# Side-chain replacements in a minibinder against a Pseudomonadota N-acetyltransferase domain

The starting design was a 65-residue minibinder that rested its second and third helices against an N-acetyltransferase domain-containing protein from Pseudomonadota and extended its C-terminal tail along the target. All structures and outcomes described here were computed predictions, and none was measured experimentally.

Target sequence: MQIRQINASSTLSIRHQVLWPNKPIEFCKVDEDELGVHFGAFKNEQLVCVASVFITASNARLRKFATLPQEQGKGIGSAMIRHIIEYLTQRNIDVFWCDARESAIDFYHKFDMHTEGERFYKSEVAYFKMILSVPKAQR

Starting design: NNDNEPLTREEEELIEELSRKYGLSLILVRSIVRGLLNLGMTFDEIREFMPEYKKYQDFDEPPRR

Structure prediction before any mutation:
Amino acid sequence: MQIRQINASSTLSIRHQVLWPNKPIEFCKVDEDELGVHFGAFKNEQLVCVASVFITASNARLRKFATLPQEQGKGIGSAMIRHIIEYLTQRNIDVFWCDARESAIDFYHKFDMHTEGERFYKSEVAYFKMILSVPKAQR
Amino acid sequence: NNDNEPLTREEEELIEELSRKYGLSLILVRSIVRGLLNLGMTFDEIREFMPEYKKYQDFDEPPRR
């Protein structure tokens, strides 16, 4: 399995299949995708997981993190998050964060991400902001 | 699919309307509207699509590991 940076348009197939299979693919576009940094995980040259990171100043937000259903539960998502944190460390980013569904907070705790603030809702779905102070290289 | 063809005046006005109404960039809205027009959607169908898009565009799904 290999994780590498990909173009924004290359994320759309996985975003569509996993997140919104019953909508037009246009539903899966993110505003400012052309300014994002996008990652793909490949298994036998097949794209199986995507994630997008949007950096403003020294803060990086994870968006549209998705793994094909048949490839879930195999550590691919964990490898993706570790790859992203390493990428951000090398770029001296201060903060890595996402809005996580309440059901996913334990997943993010594995990477030393913690809740910031109280539960909030997007429509009727409960979320927490998850945040990491990104490690910095010593001298 | 003719992503390079000029849009009509009415199509450009629709894009500007939706960009302002939902606080979305012109680049994004133009890309969405072109795609939906290529799928054969009418202006009214596109107007109905946009509020649903806006409602869910900030959503992220939980990872399945």

The binder's helices covered target P24, E26 and F27, while binder S25 and S31 hydrogen-bonded to target D31 and K29, respectively. In the tail, acidic D58, D60 and E61 met the target's basic R61, R63, R101 and K122. Each variant was made from, and compared with, the parent sequence, meaning the best design up to that point. Replacements always refer to the binder.

## D60F

Binder D60 formed a salt bridge with target R63 and hydrogen-bonded to the backbone of target K64, while its own backbone bonded to target R101 and Y127. With phenylalanine here, the variant ranked far lower than the parent sequence. It could not be placed reliably on the target, plausibly because a phenyl ring supplies neither the charge nor the hydrogen-bond acceptors of aspartate.

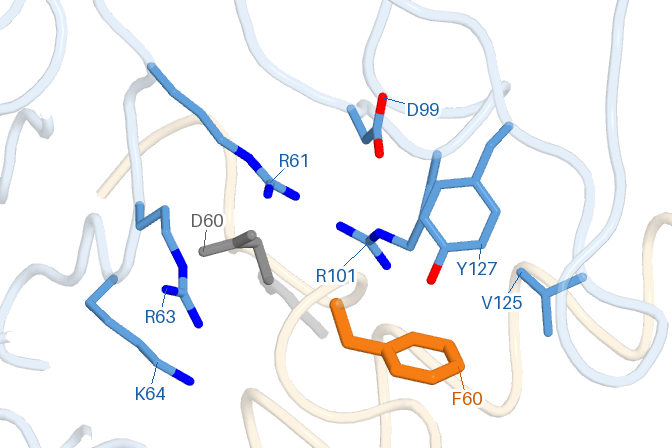
D60F near target R63, K64 and R101, with the old side chain in gray, the new one in orange and target residues in blue. These views use one predicted model apiece and draw its polar contacts as dashes; the description keeps to bonds found in a majority of the models.

## I32K, E52F and R65L

Binder I32 lay against target E26, E52 paired with target K23 and touched F27, and R65 contacted target G73 and F107. The triple replacement came out far behind in the prediction. Its binding mode was unresolved. Loss of the salt bridge to target K23 may have contributed, but the individual effects could not be separated.

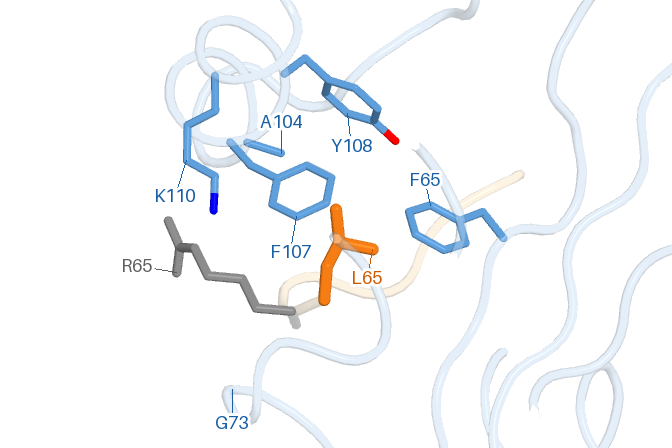
R65L with target F65, G73, F107 and K110.

## G35L, F59Y and E61G

Binder G35 grazed target E26, F59 rested on target K122 and V125, and E61 met target L19 and formed a salt bridge with R101. This variant was expected to be a much weaker binder. No dependable complex emerged. Glycine removed a charge and probably loosened the tail, although the added bulk at either other position could also have mattered.

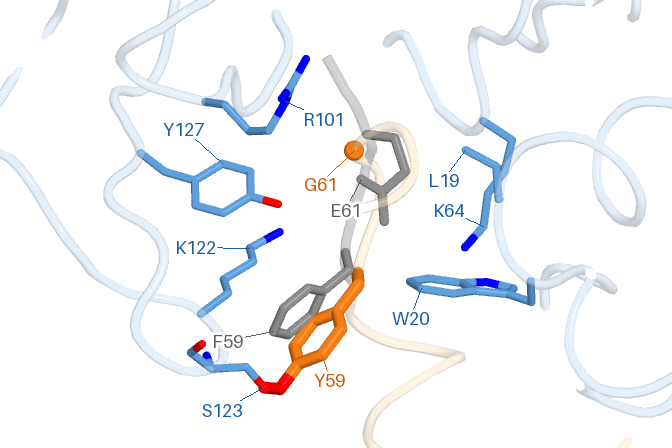
F59Y and E61G with target L19, R101 and K122.

## L36F

In the binder's second helix, L36 sat against target P24 and E26. Phenylalanine at this position ranked far lower. Its contacts were uncertain, but a broad, rigid ring may have fitted poorly where leucine met the target's proline.

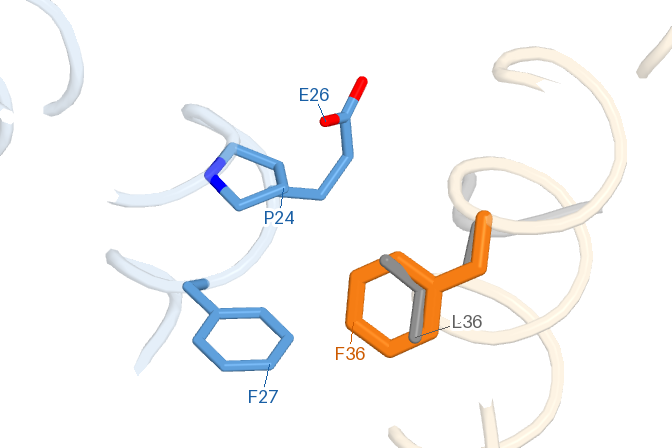
L36F beside target P24, E26 and F27.

## L36Y, Y53M and R65L

Binder L36 contacted target P24 and E26, and R65 reached target G73 and F107. Binder Y53 leaned on target F27 and hydrogen-bonded to the backbone of target K29. The prediction put the variant far behind, with no settled position on the target. Methionine lacks tyrosine's ring and hydroxyl, which offered one possible cause alongside crowding at position 36.

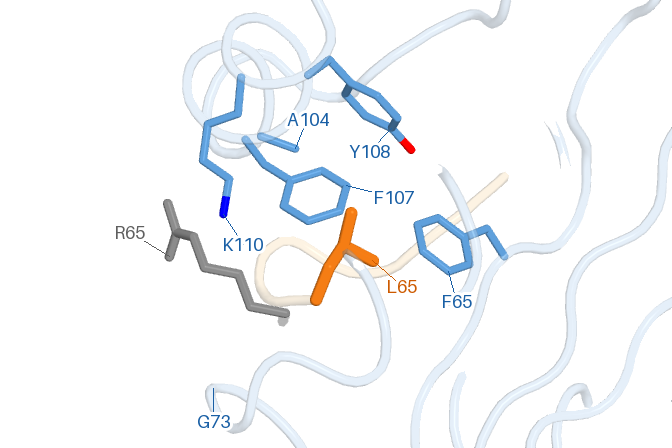
R65L near target G73, F107 and Y108.

## L24K

Binder L24, in a loop, made only marginal contact with target D31. The lysine variant was expected to bind much more weakly. No trustworthy arrangement was obtained, and the slight original contact did not explain so large a loss.

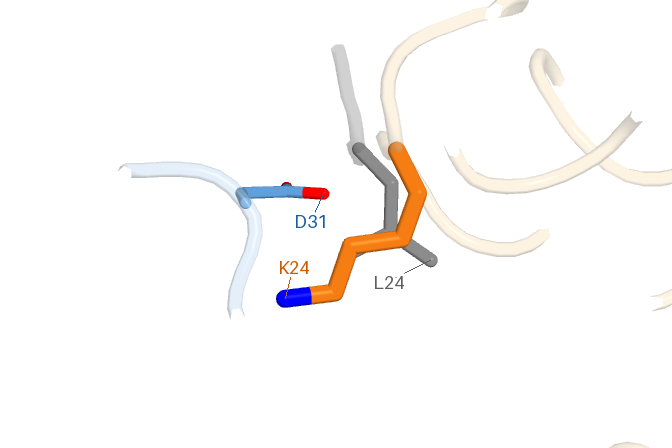
L24K beside target D31.

## E52L, Y56N and D58Q

Binder E52 formed a salt bridge with target K23, Y56 lay on target W20 and F27, and D58 paired with target R61 and K122. Together, the replacements ranked far lower. Binder L52 only brushed target F27, N56 still touched both aromatic residues, and Q58 kept the backbone hydrogen bond to target K122. The salt bridges at these positions were gone, a likely cause, though the smaller side chain at 56 may have shared responsibility.

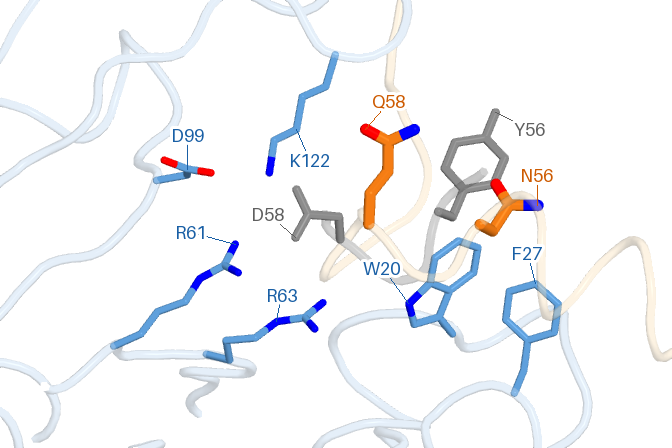
D58Q and Y56N with target W20, F27, R61 and K122.

## F59R

Binder F59 packed against target K122 and V125, and its backbone hydrogen-bonded to target R63 and K64. Arginine came out far behind in the prediction. The complex was poorly defined, perhaps because an aromatic ring had given way to a positive charge in already basic surroundings.

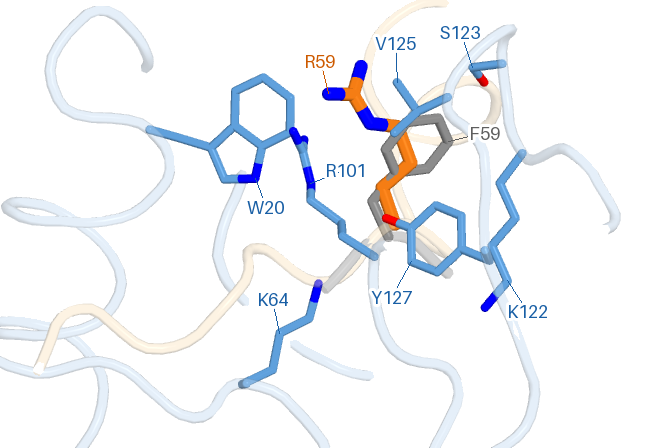
F59R among target K64, R101, K122 and V125.

## Q57Y, R64T and R65Y

The backbone of binder Q57 bonded to target R63 and K64. Further along the tail, R64 touched target Q72, and R65 met target G73 and F107. This combination ranked far below the parent sequence. Without a reliable model of its interface, the loss could not be traced to any one replacement.

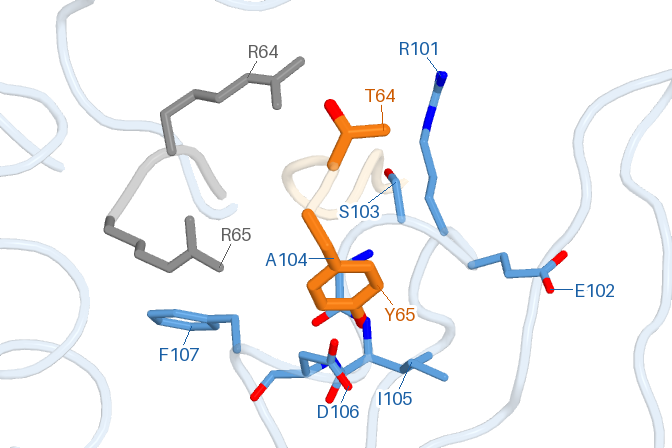
R65Y and R64T near target R101, D106 and F107, with the variant laid onto the earlier design's pose.

## T42S

Binder T42 lay in a loop and had no persistent contact with the target. Serine, which is smaller by a methyl group, ranked higher, and T42S was carried forward into the parent sequence. S42 also lacked a steady partner on the target, so direct contacts did not explain the gain.

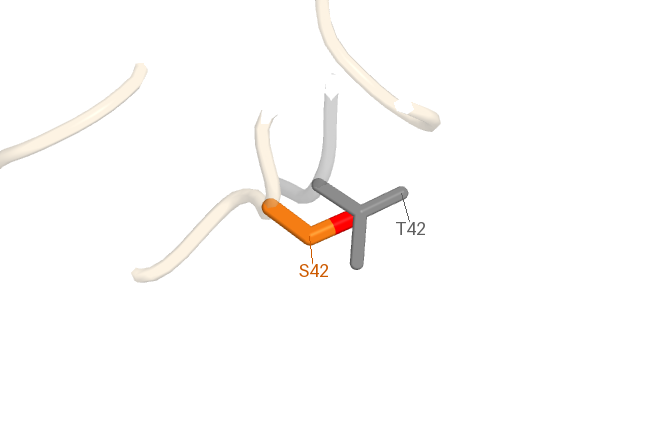
T42S, with no target residue close enough to be drawn.

## E52D

In the new parent sequence, E52 still paired with target K23 and lay against target F27. Shortening it to aspartate gave a variant expected to be a much weaker binder. D52 kept the salt bridge but lost the contact with target F27. In the tail, E61 stopped packing against target R101, and P63 gained contact with target F107. Preserving the charge was apparently insufficient in this background, where the surrounding packing shifted.

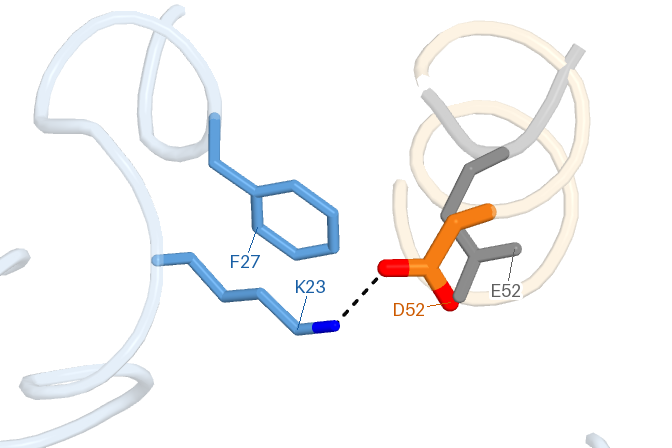
E52D beside target K23 and F27.

## P62V

Binder P62 rested on target W20 and made a backbone hydrogen bond to target R101. The valine variant ranked far lower. V62 merely skimmed target R101, and neighboring binder E61 lost its packing against that arginine. Proline's constrained backbone may have held this stretch in a shape suited to the target.

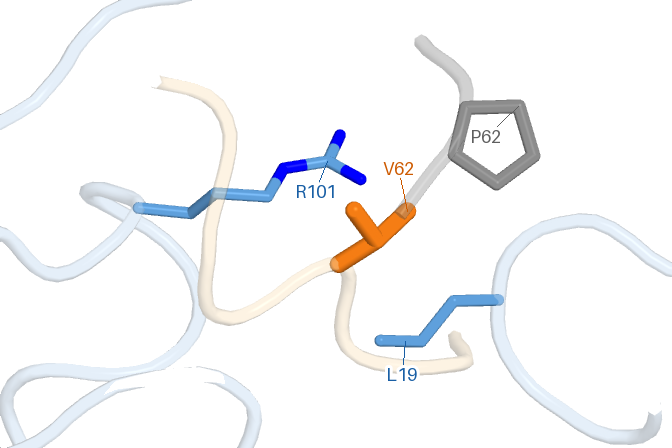
P62V near target L19 and R101, with the old binder laid onto the new pose.

## Q57Y

Binder Q57, now replaced alone, bonded through its backbone to target R63. Tyrosine left the design far behind in the prediction, and its placement was uncertain. A backbone bond needs no particular side chain, so the larger ring may instead have disturbed the tail's exit from the third helix.

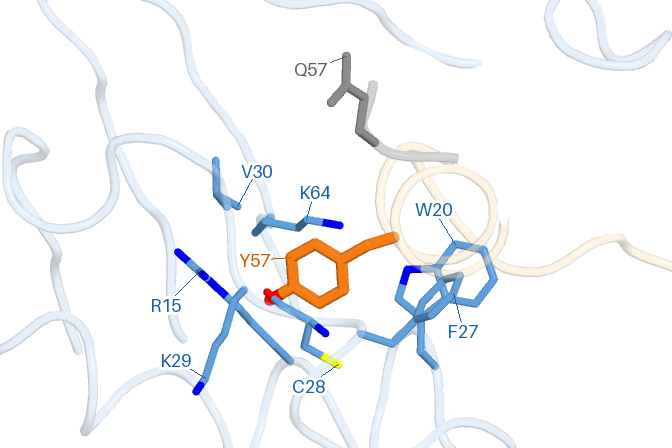
Q57Y near target W20, F27 and K64, with the variant laid onto the earlier design's pose.

## L36Y

Binder L36, still against target P24 and E26, was changed to tyrosine alone. Predicted binding was much weaker, with no convincing docked structure. Taken with L36F, this suggested that the site had little room for an aromatic ring.

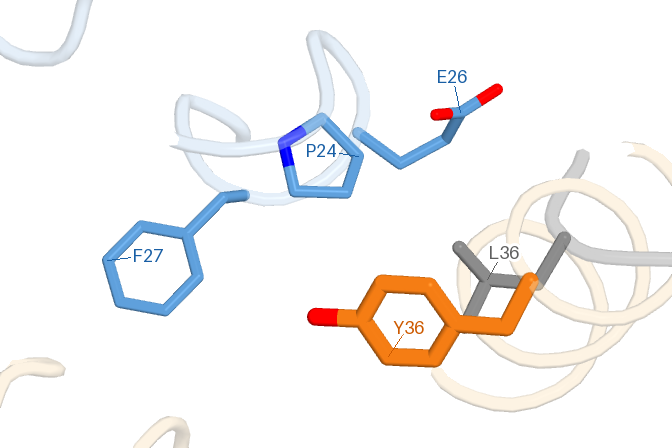
L36Y beside target P24, E26 and F27.

## I27R, N38R and E52D

Binder I27 scarcely reached target E34, N38 had no lasting target contact, and E52 engaged target K23 and F27. The variant ranked far lower than the parent sequence. Its interface could not be defined. E52D had been unfavorable alone, but either arginine could also have contributed.

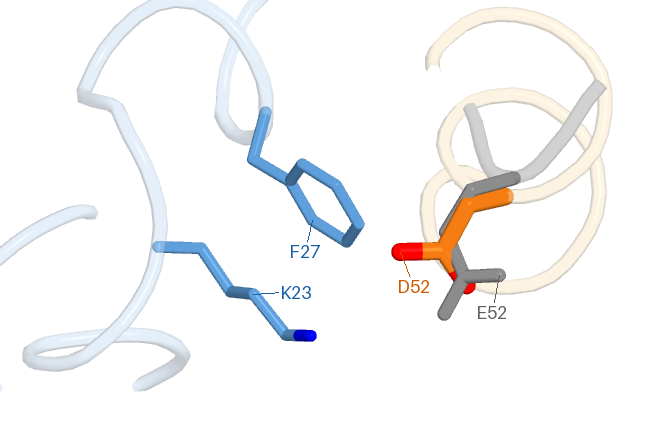
E52D with target K23 and F27.

## I27R, P51K and E52D

Binder I27 lay at the edge of target E34, P51 sat in the third helix without a steady target contact, and E52 met target K23 and F27. This set came out far ahead in the prediction and joined T42S in the parent sequence.

R27 packed against target E34 and formed a salt bridge with it, D52 retained contact with both target K23 and F27, and binder L39 gained packing against target P24. K51 had no regular target partner. The new charge pair plausibly helped, and removing a proline may have let the helix seat the shorter aspartate better. However, I27R and E52D were also present in the preceding variant, so the reversal reflected adding P51K, omitting N38R, or both. No single replacement could be credited.

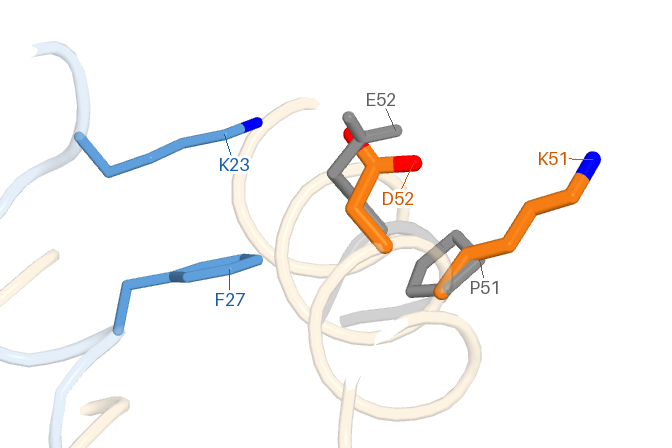
E52D and P51K with target K23 and F27.

## P63D

In the updated parent sequence, P63 lay against target S123. Aspartate ranked lower and was not retained. D63 made no steady target contact. Binder D60 gained a salt bridge with target R61 but lost its backbone bond to target W20 and its packing against target K64, and binder P62 also came off target W20. Removing proline's constraint probably allowed the tail to rearrange.

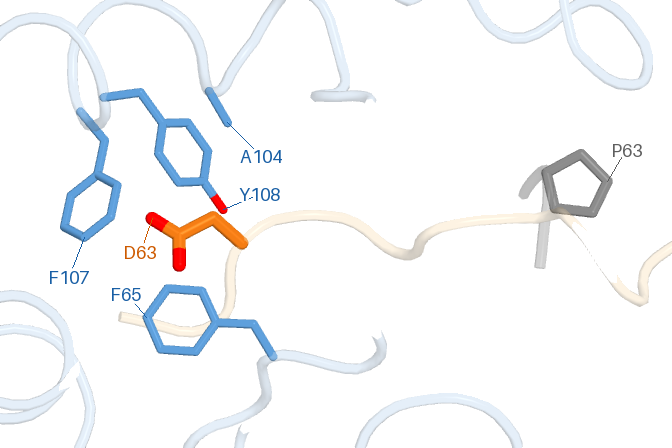
P63D near target F65, F107 and Y108, with the old binder laid onto the new pose.

## The resulting design and the target's preferences

The best design carried I27R, T42S, P51K and E52D. It ranked far higher than the starting design, and its interface was predicted with confidence.

Final sequence: NNDNEPLTREEEELIEELSRKYGLSLRLVRSIVRGLLNLGMSFDEIREFMKDYKKYQDFDEPPRR

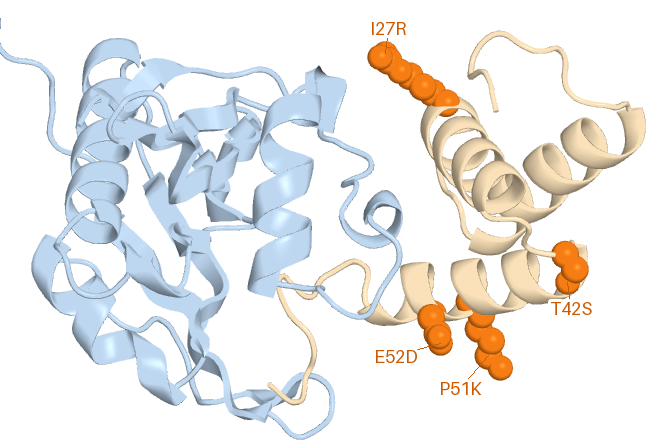
The whole final complex, with the target in pale blue, the binder in pale orange and side chains that differ from the start as orange spheres.

On the helices, the predictions favored aliphatic binder I32, L36 and L39 over target P24 and E26, with aromatic F49, Y53 and Y56 around target F27. Polar contacts bordered this patch: binder S25 with target D31, S31 with target K29, R27 with target E34, and an acid at 52 with target K23. Arginine at 27 and aspartate at 52 were favored only in the combination that included K51 and kept N38.

In the tail, the predictions favored acidic D58, D60 and E61 against the target's basic residues, phenylalanine at 59, and prolines at 62 and 63. They disfavored aromatic rings at binder positions 36, 57 and 60, lysine at 24, arginine at 59, and combinations that removed the acidic partners of the target's lysines and arginines.